Scientist: What is the target?

Colleague: A DUF4258 domain-containing protein from Vogesella sp. EB, possibly just one domain of it. The site spans a helical face, neighbouring strands and loops. Structures and outcomes here are all computed, with no experiment behind them.

Scientist: The target sequence is: MIISSPHALANHPLVPHAWQRMQQRGIPPELVEQVLRYGRVIYARGLQFRVIGRKEVDFFASRGINLRAAEGVHVLVQADGSVLTTYRNHNLRAIRPCKRKHAMHH

The starting nanobody, numbered sequentially rather than by an antibody scheme, is: QVQLQESGGGLVEAGGSLRLSCLGSGLVSSLYAMGWFRQAPGKEREFVASISVGNGVTNYADSVKGRFTISRDNAKNTVYLQMSSLKPEDTAVYYCAGNRVFRPKVWGQGTQVTVSS

A model of the two together, with the target as the first chain:
Amino acid sequence: MIISSPHALANHPLVPHAWQRMQQRGIPPELVEQVLRYGRVIYARGLQFRVIGRKEVDFFASRGINLRAAEGVHVLVQADGSVLTTYRNHNLRAIRPCKRKHAMHH
Amino acid sequence: QVQLQESGGGLVEAGGSLRLSCLGSGLVSSLYAMGWFRQAPGKEREFVASISVGNGVTNYADSVKGRFTISRDNAKNTVYLQMSSLKPEDTAVYYCAGNRVFRPKVWGQGTQVTVSS
């Protein structure tokens, strides 16, 4: 496998493989799908960020949809709707003691 | 399995309007978004518009913003592309696409749109 540029990565046959690695990091496809379906939208640098926060969890809970497991999951979506990457954001944990050491530097 | 079928293409004069339809069948519940791409002769397929299945969030290519509107009929697994103020450069084969998590996009067979000047 030869990846010659960042633009080639987005359209490369390895994209499905990268998504499998995201699943192995404990973000199963079901949670990614919830974020894509119900998450709020934040636009930055020509990319769409989708996230489920407490507001979405509470709003959809009143409608019988349980999003608690997806709280804090972020999904980056390209303009064409494709998932670029996903990760968990543990805002409370990443901000609180982590900022006293290494998290504040990066 | 999921299948997508486009309809509504044709010949239209510049400045005119056209509505494309995309009917999903099979395991359509696997799709988190549906949308449209287009490919003009000699060019690469390019994104046109998309809509999220769950919350209806839309995205548009800059070249079509303000002229095209994507919508979805929640009950019929059908996505529409309302095209207005059409220009000759909108001439292309329009493909419906559906996005799945951890799988390639599902594509329709395409419908031709020709905008005459």

How do they meet?

Colleague: The binder's CDR1 and CDR3 reach the target's helical P29 to R37, CDR2 meets its strand residues V41, Q48 and R50, and the framework and CDR3 flank its A79 to S82 loop. Each candidate is compared with the template, the best design so far.

Scientist: Is the binder edit S52Q affinity-enhancing, affinity-reducing or neutral?

Colleague: Affinity-reducing, by prediction. S52 in CDR2 hydrogen-bonds to the target's R50, while the candidate has no reliable placement. Glutamine may be too long for that spot.

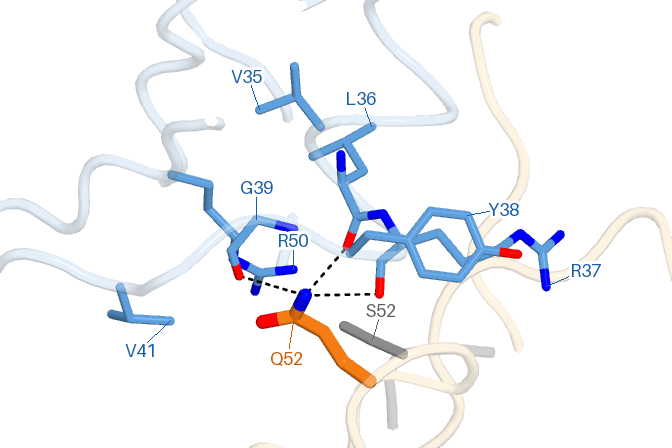
S52Q near target V41 and R50, with the old side chain gray, the new one orange and target residues blue. Each close-up shows one of several predicted models, with close polar atoms joined by dashes; the text follows the consensus of the predictions, so the two can differ.

Scientist: Should I expect S29G with L31Q to leave binding intact, or change it?

Colleague: Expect a change for the worse. Both CDR1 residues hydrogen-bond through their backbones to the target's R37, and the edited pose is uncertain. Side chains can shape a loop, so these edits may unsettle that backbone.

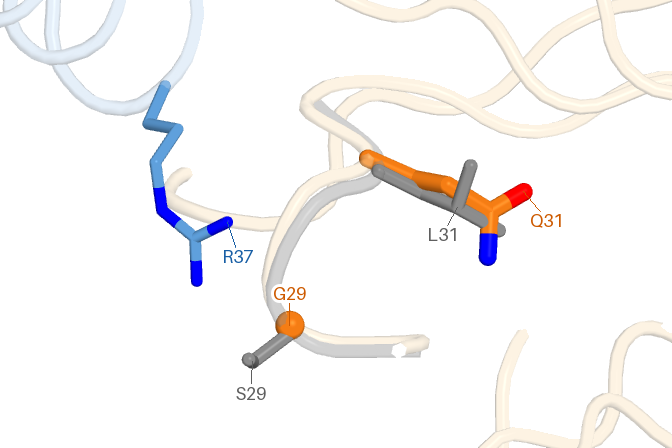
S29G and L31Q beside target R37.

Scientist: Would the nanobody bind better or worse after N59Y?

Colleague: Worse, the prediction says. N59 in CDR2 hydrogen-bonds to the target's Q48. With tyrosine no dependable pose emerges, perhaps because a large ring cannot replace a compact amide there.

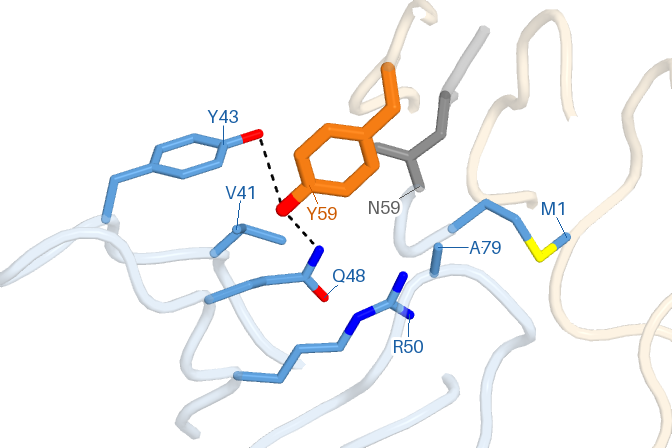
N59Y near target Y43, Q48 and A79.

Scientist: How would you classify Y32F with F102G?

Colleague: Predicted affinity-reducing. Y32 in CDR1 rests against the target's L36 and hydrogen-bonds to its G81 backbone, while F102 in CDR3 covers target W19, M22 and P29. The edits remove a hydroxyl and a whole ring, and the docking becomes uncertain. Either could contribute.

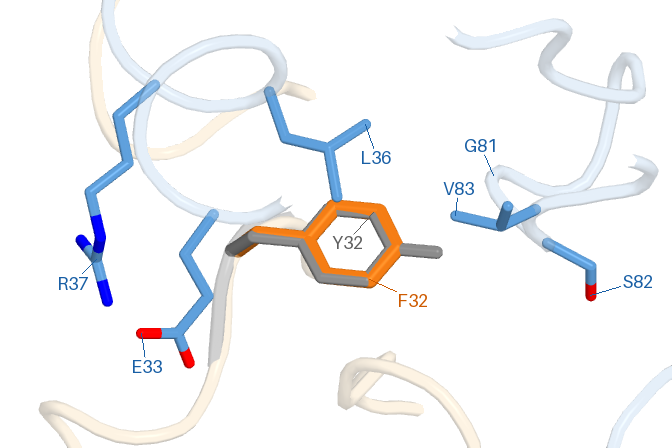
Y32F near target L36, G81 and V83.

Scientist: Does A33S with S52D change binding?

Colleague: For the better, as modelled. D52 turns the hydrogen bond with the target's R50 into a salt bridge, and S33 in CDR1 grazes target G81, where alanine had no steady partner. The pose shifts: binder Y32 gains target V83 and N99 gains S82, while binder S29, L31 and N55 lose hydrogen bonds to target R37 and G39. Charge pairing is a plausible cause, though the edits come together. This becomes the template.

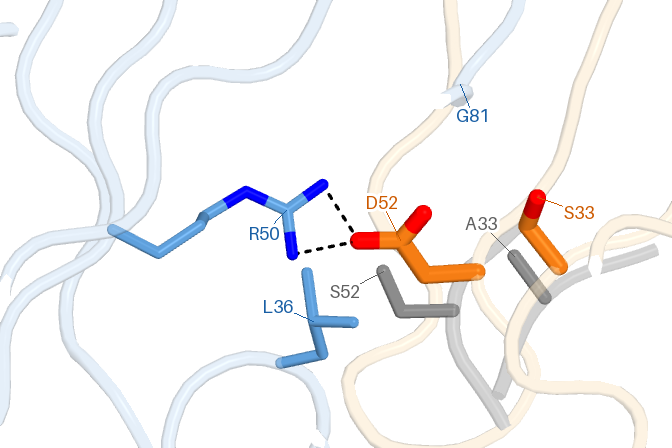
S52D and A33S with target L36, R50 and G81.

Scientist: Better or worse with Y32F alone?

Colleague: Neither, predicted binding is similar. Phenylalanine loses the hydrogen bonds to the target's G81 and V83 backbone but lies against its L36, G81, S82 and V83. In a shifted pose, binder S33 and S50 gain hydrogen bonds to that loop, which may compensate. This hints that F102G was the earlier problem, though the template differs. Y32 stays.

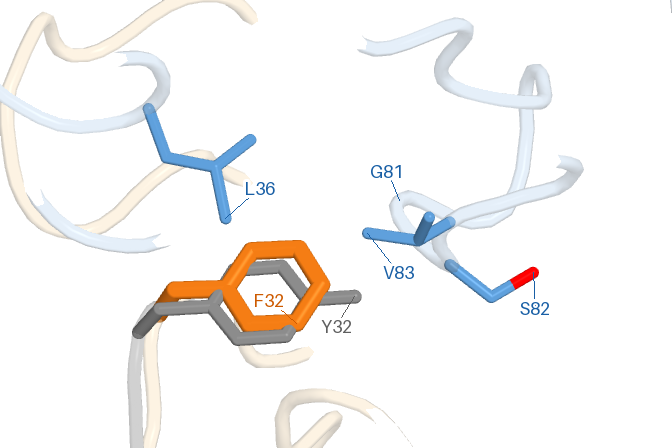
Y32F among target L36, G81, S82 and V83.

Scientist: Where does N55F fall: enhancing, reducing or neutral?

Colleague: Neutral, by prediction. N55 in CDR2 now only skims the target, and phenylalanine likewise brushes its R37, Y38 and G39. Binder S50 gains a hydrogen bond to target A79's backbone, but the ring apparently finds little to bury. The template is unchanged.

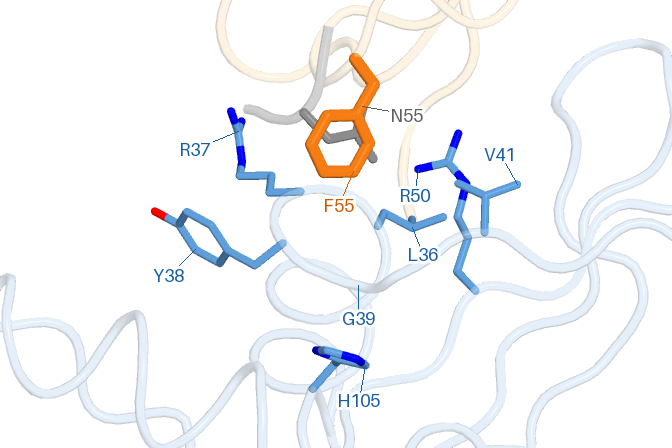
N55F near target R37, Y38 and G39.

Scientist: Should binding survive N99S with V101D?

Colleague: Expect it to be much worse, with no credible pose. In CDR3, N99 hydrogen-bonds to the target's D80 backbone and touches its S82, while V101 nestles against target P29, V32 and E33. Serine shortens the reach, and aspartate brings negative charge to a largely nonpolar patch beside a glutamate. Both could hurt.

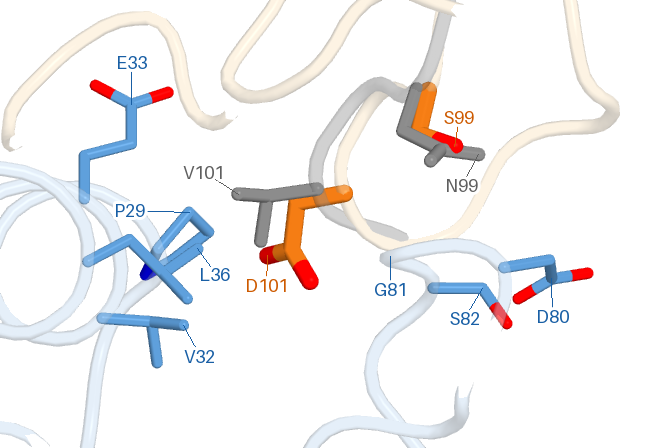
V101D and N99S laid onto the template's pose, near target P29, V32, E33 and D80.

Scientist: Would it bind better or worse after Y32I with S33P?

Colleague: Far worse, in the prediction, and the placement is unreliable. Binder Y32 contacts the target's L36, G81 and V83, and S33 lightly meets G81. Isoleucine branches close to the backbone, and proline restricts it and removes its amide hydrogen, so either might distort CDR1.

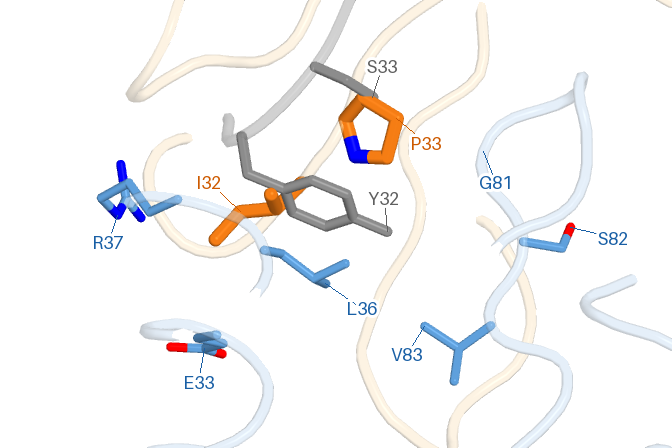
Y32I and S33P near target L36, G81 and V83.

Scientist: How does S33G classify?

Colleague: As affinity-reducing, computationally. Serine's faint contact with the target's G81 disappears. So small a loss hardly explains the result, though glycine may loosen the loop.

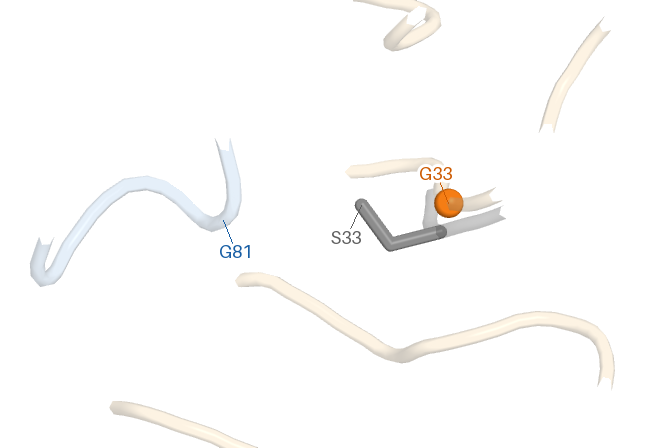
S33G beside target G81.

Scientist: Do S50K and F102I leave binding intact?

Colleague: No, predicted binding is much worse, without a trustworthy pose. S50 in CDR2 sits at the edge of the target's A79 to G81, and F102 lies against its P29 and V32. Lysine might be too long despite nearby target D80, or isoleucine might cover less than the ring.

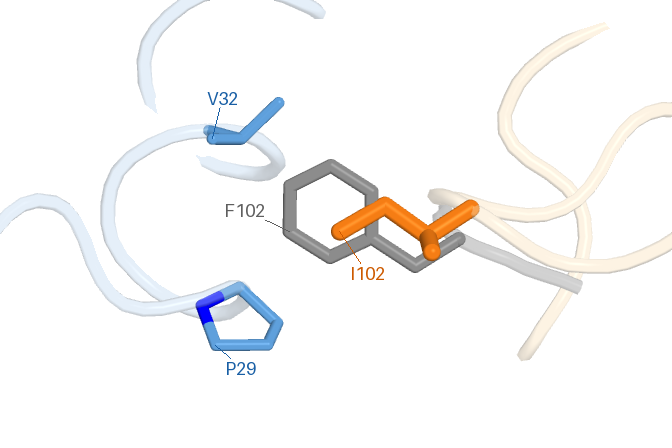
F102I laid onto the template's pose, beside target P29 and V32.

Scientist: And is S50N better or worse?

Colleague: Better, as computed. Asparagine settles against the target's D80, which serine only grazed. As the pose shifts, binder N59 gains contact with target A79, and Y32 loses its packing against target V83. A slightly larger polar group seems to fill the space. This is the new template.

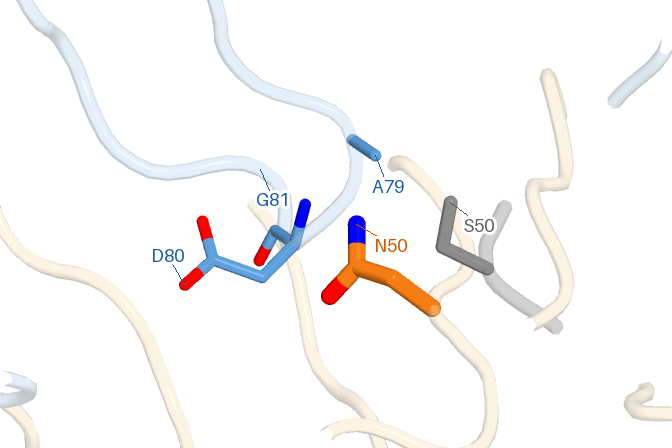
S50N beside target A79, D80 and G81.

Scientist: What class does K105Q belong in?

Colleague: Predicted affinity-reducing. K105 in CDR3 forms a salt bridge with the target's D80. Neutral glutamine hardly reaches it and the pose moves, suggesting that the positive charge matters.

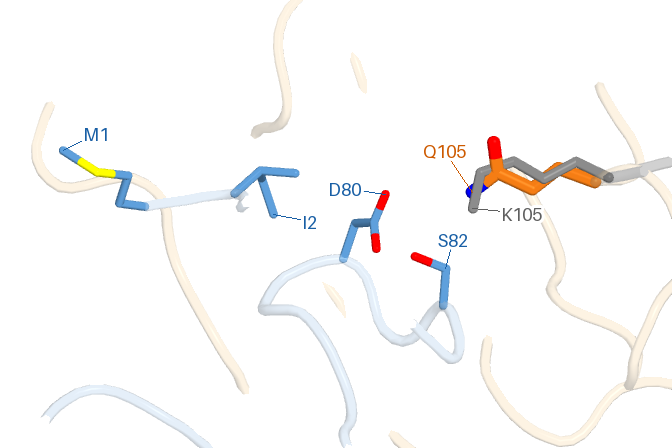
K105Q near target D80 and S82.

Scientist: Should I expect D52E with P104F to change binding?

Colleague: Yes, greatly for the worse, and the modelled pose is doubtful. Glutamate keeps the charge that pairs with the target's R50 but extends it farther. P104 has no steady target contact, yet may hold CDR3 in shape. I cannot separate those effects.

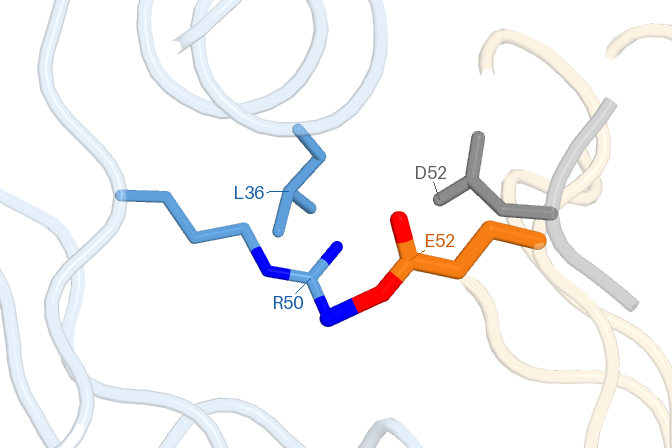
D52E near target L36 and R50.

Scientist: Would N99S by itself bind better or worse?

Colleague: Far worse, by prediction, with no convincing placement. Serine is probably too short to reproduce asparagine's hydrogen bond to the target's D80 backbone and its contact with S82. So this edit is damaging even without V101D.

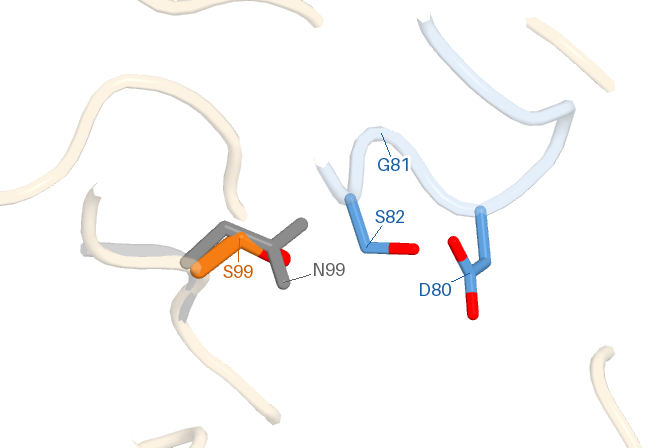
N99S laid onto the template's pose, near target D80, G81 and S82.

Scientist: How would you class Y32M with N55L?

Colleague: Affinity-enhancing, as modelled. Methionine gives up tyrosine's hydrogen bonds to the target's G81 and V83 and lies along its E33 and L36. L55 only brushes target R37 and G39 to V41, and binder N99 gains contact with target G81. A flexible nonpolar chain may suit the helix, but neither edit is isolated. Both enter the template.

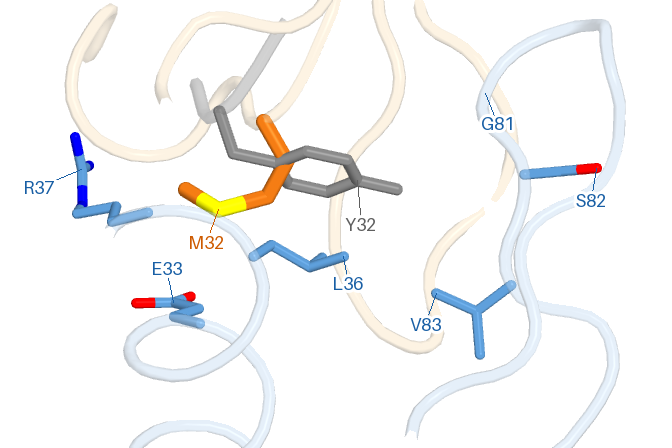
Y32M near target E33, L36 and G81.

Scientist: Does D52A preserve binding or alter it?

Colleague: Predicted binding gets much worse. Alanine loses the salt bridge and scarcely meets the target's R50. The pose shifts, and binder V101 comes away from target P29 and V32, suggesting that the charge pair positions more than its own loop.

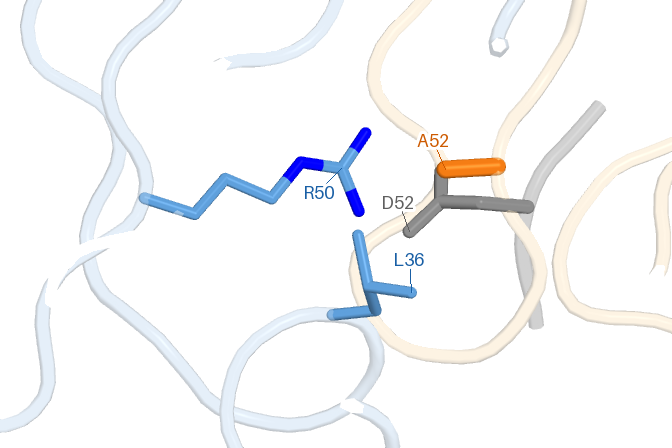
D52A near target L36 and R50.

Scientist: Better or worse after V101L with F102D?

Colleague: Far worse, the prediction says. In a shifted pose, L101 keeps the target's P29 and E33, loses its V32, and gains packing and a backbone hydrogen bond with its W19. D102 also meets W19, abandoning the ring's contacts with target P29, V32 and T86. Binder L55 gains target R37, but the new contacts apparently cannot offset the lost nonpolar cover.

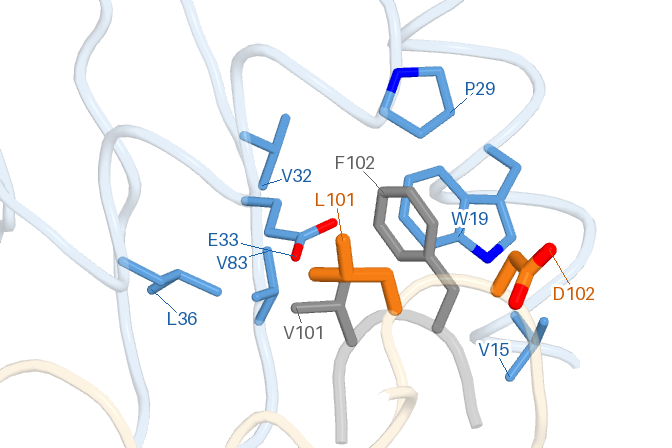
V101L and F102D near target W19, P29, V32 and E33.

Scientist: Is N50T with D52V enhancing, reducing or neutral?

Colleague: Strongly affinity-reducing, by prediction. T50 keeps contact with the target's D80 and adds a hydrogen bond to its A79 backbone. V52 touches target R50 but cannot pair with its charge. Given D52A, the missing salt bridge is the likelier cause.

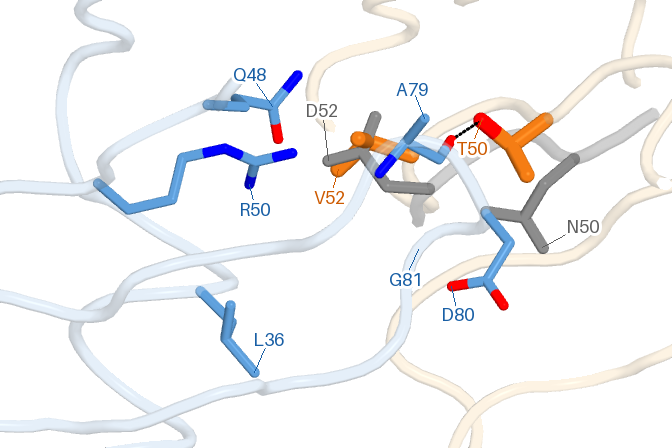
N50T and D52V near target R50, A79 and D80.

Scientist: Which design comes out best overall?

Colleague: The template carrying Y32M, A33S, S50N, S52D and N55L. Its predicted binding is far better than the start's, with moderate confidence in the interface. Its sequence is: QVQLQESGGGLVEAGGSLRLSCLGSGLVSSLMSMGWFRQAPGKEREFVANIDVGLGVTNYADSVKGRFTISRDNAKNTVYLQMSSLKPEDTAVYYCAGNRVFRPKVWGQGTQVTVSS

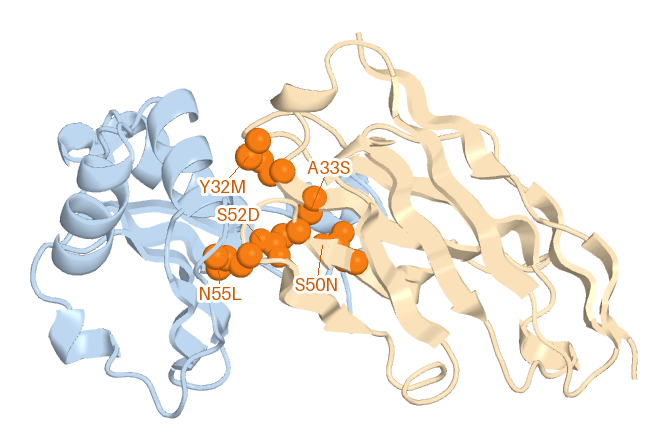
The final complex, target pale blue and binder pale orange, with side chains changed from the start as orange spheres.

Scientist: What does this target want from a binder?

Colleague: The predictions favor two charge pairs: binder D52 with target R50, and binder K105 with target D80. Around the target's A79 to G81, they favor compact amides at binder positions 50, 59 and 99, with framework F37 and F47 packed alongside. The target's helical face suits nonpolar side chains: binder V101 and F102 over its P29 and V32, and M32 against its L36, where an aromatic ring also serves. Binder S33 is preferred to glycine, while position 55 seems tolerant.

They argue against neutralizing either charge pair, shortening binder N99 or putting a large ring at 59. With less certainty, because those edits come in pairs, they also disfavor acids at binder 101 and 102, losing the F102 ring, lysine at 50, and adding or removing loop prolines.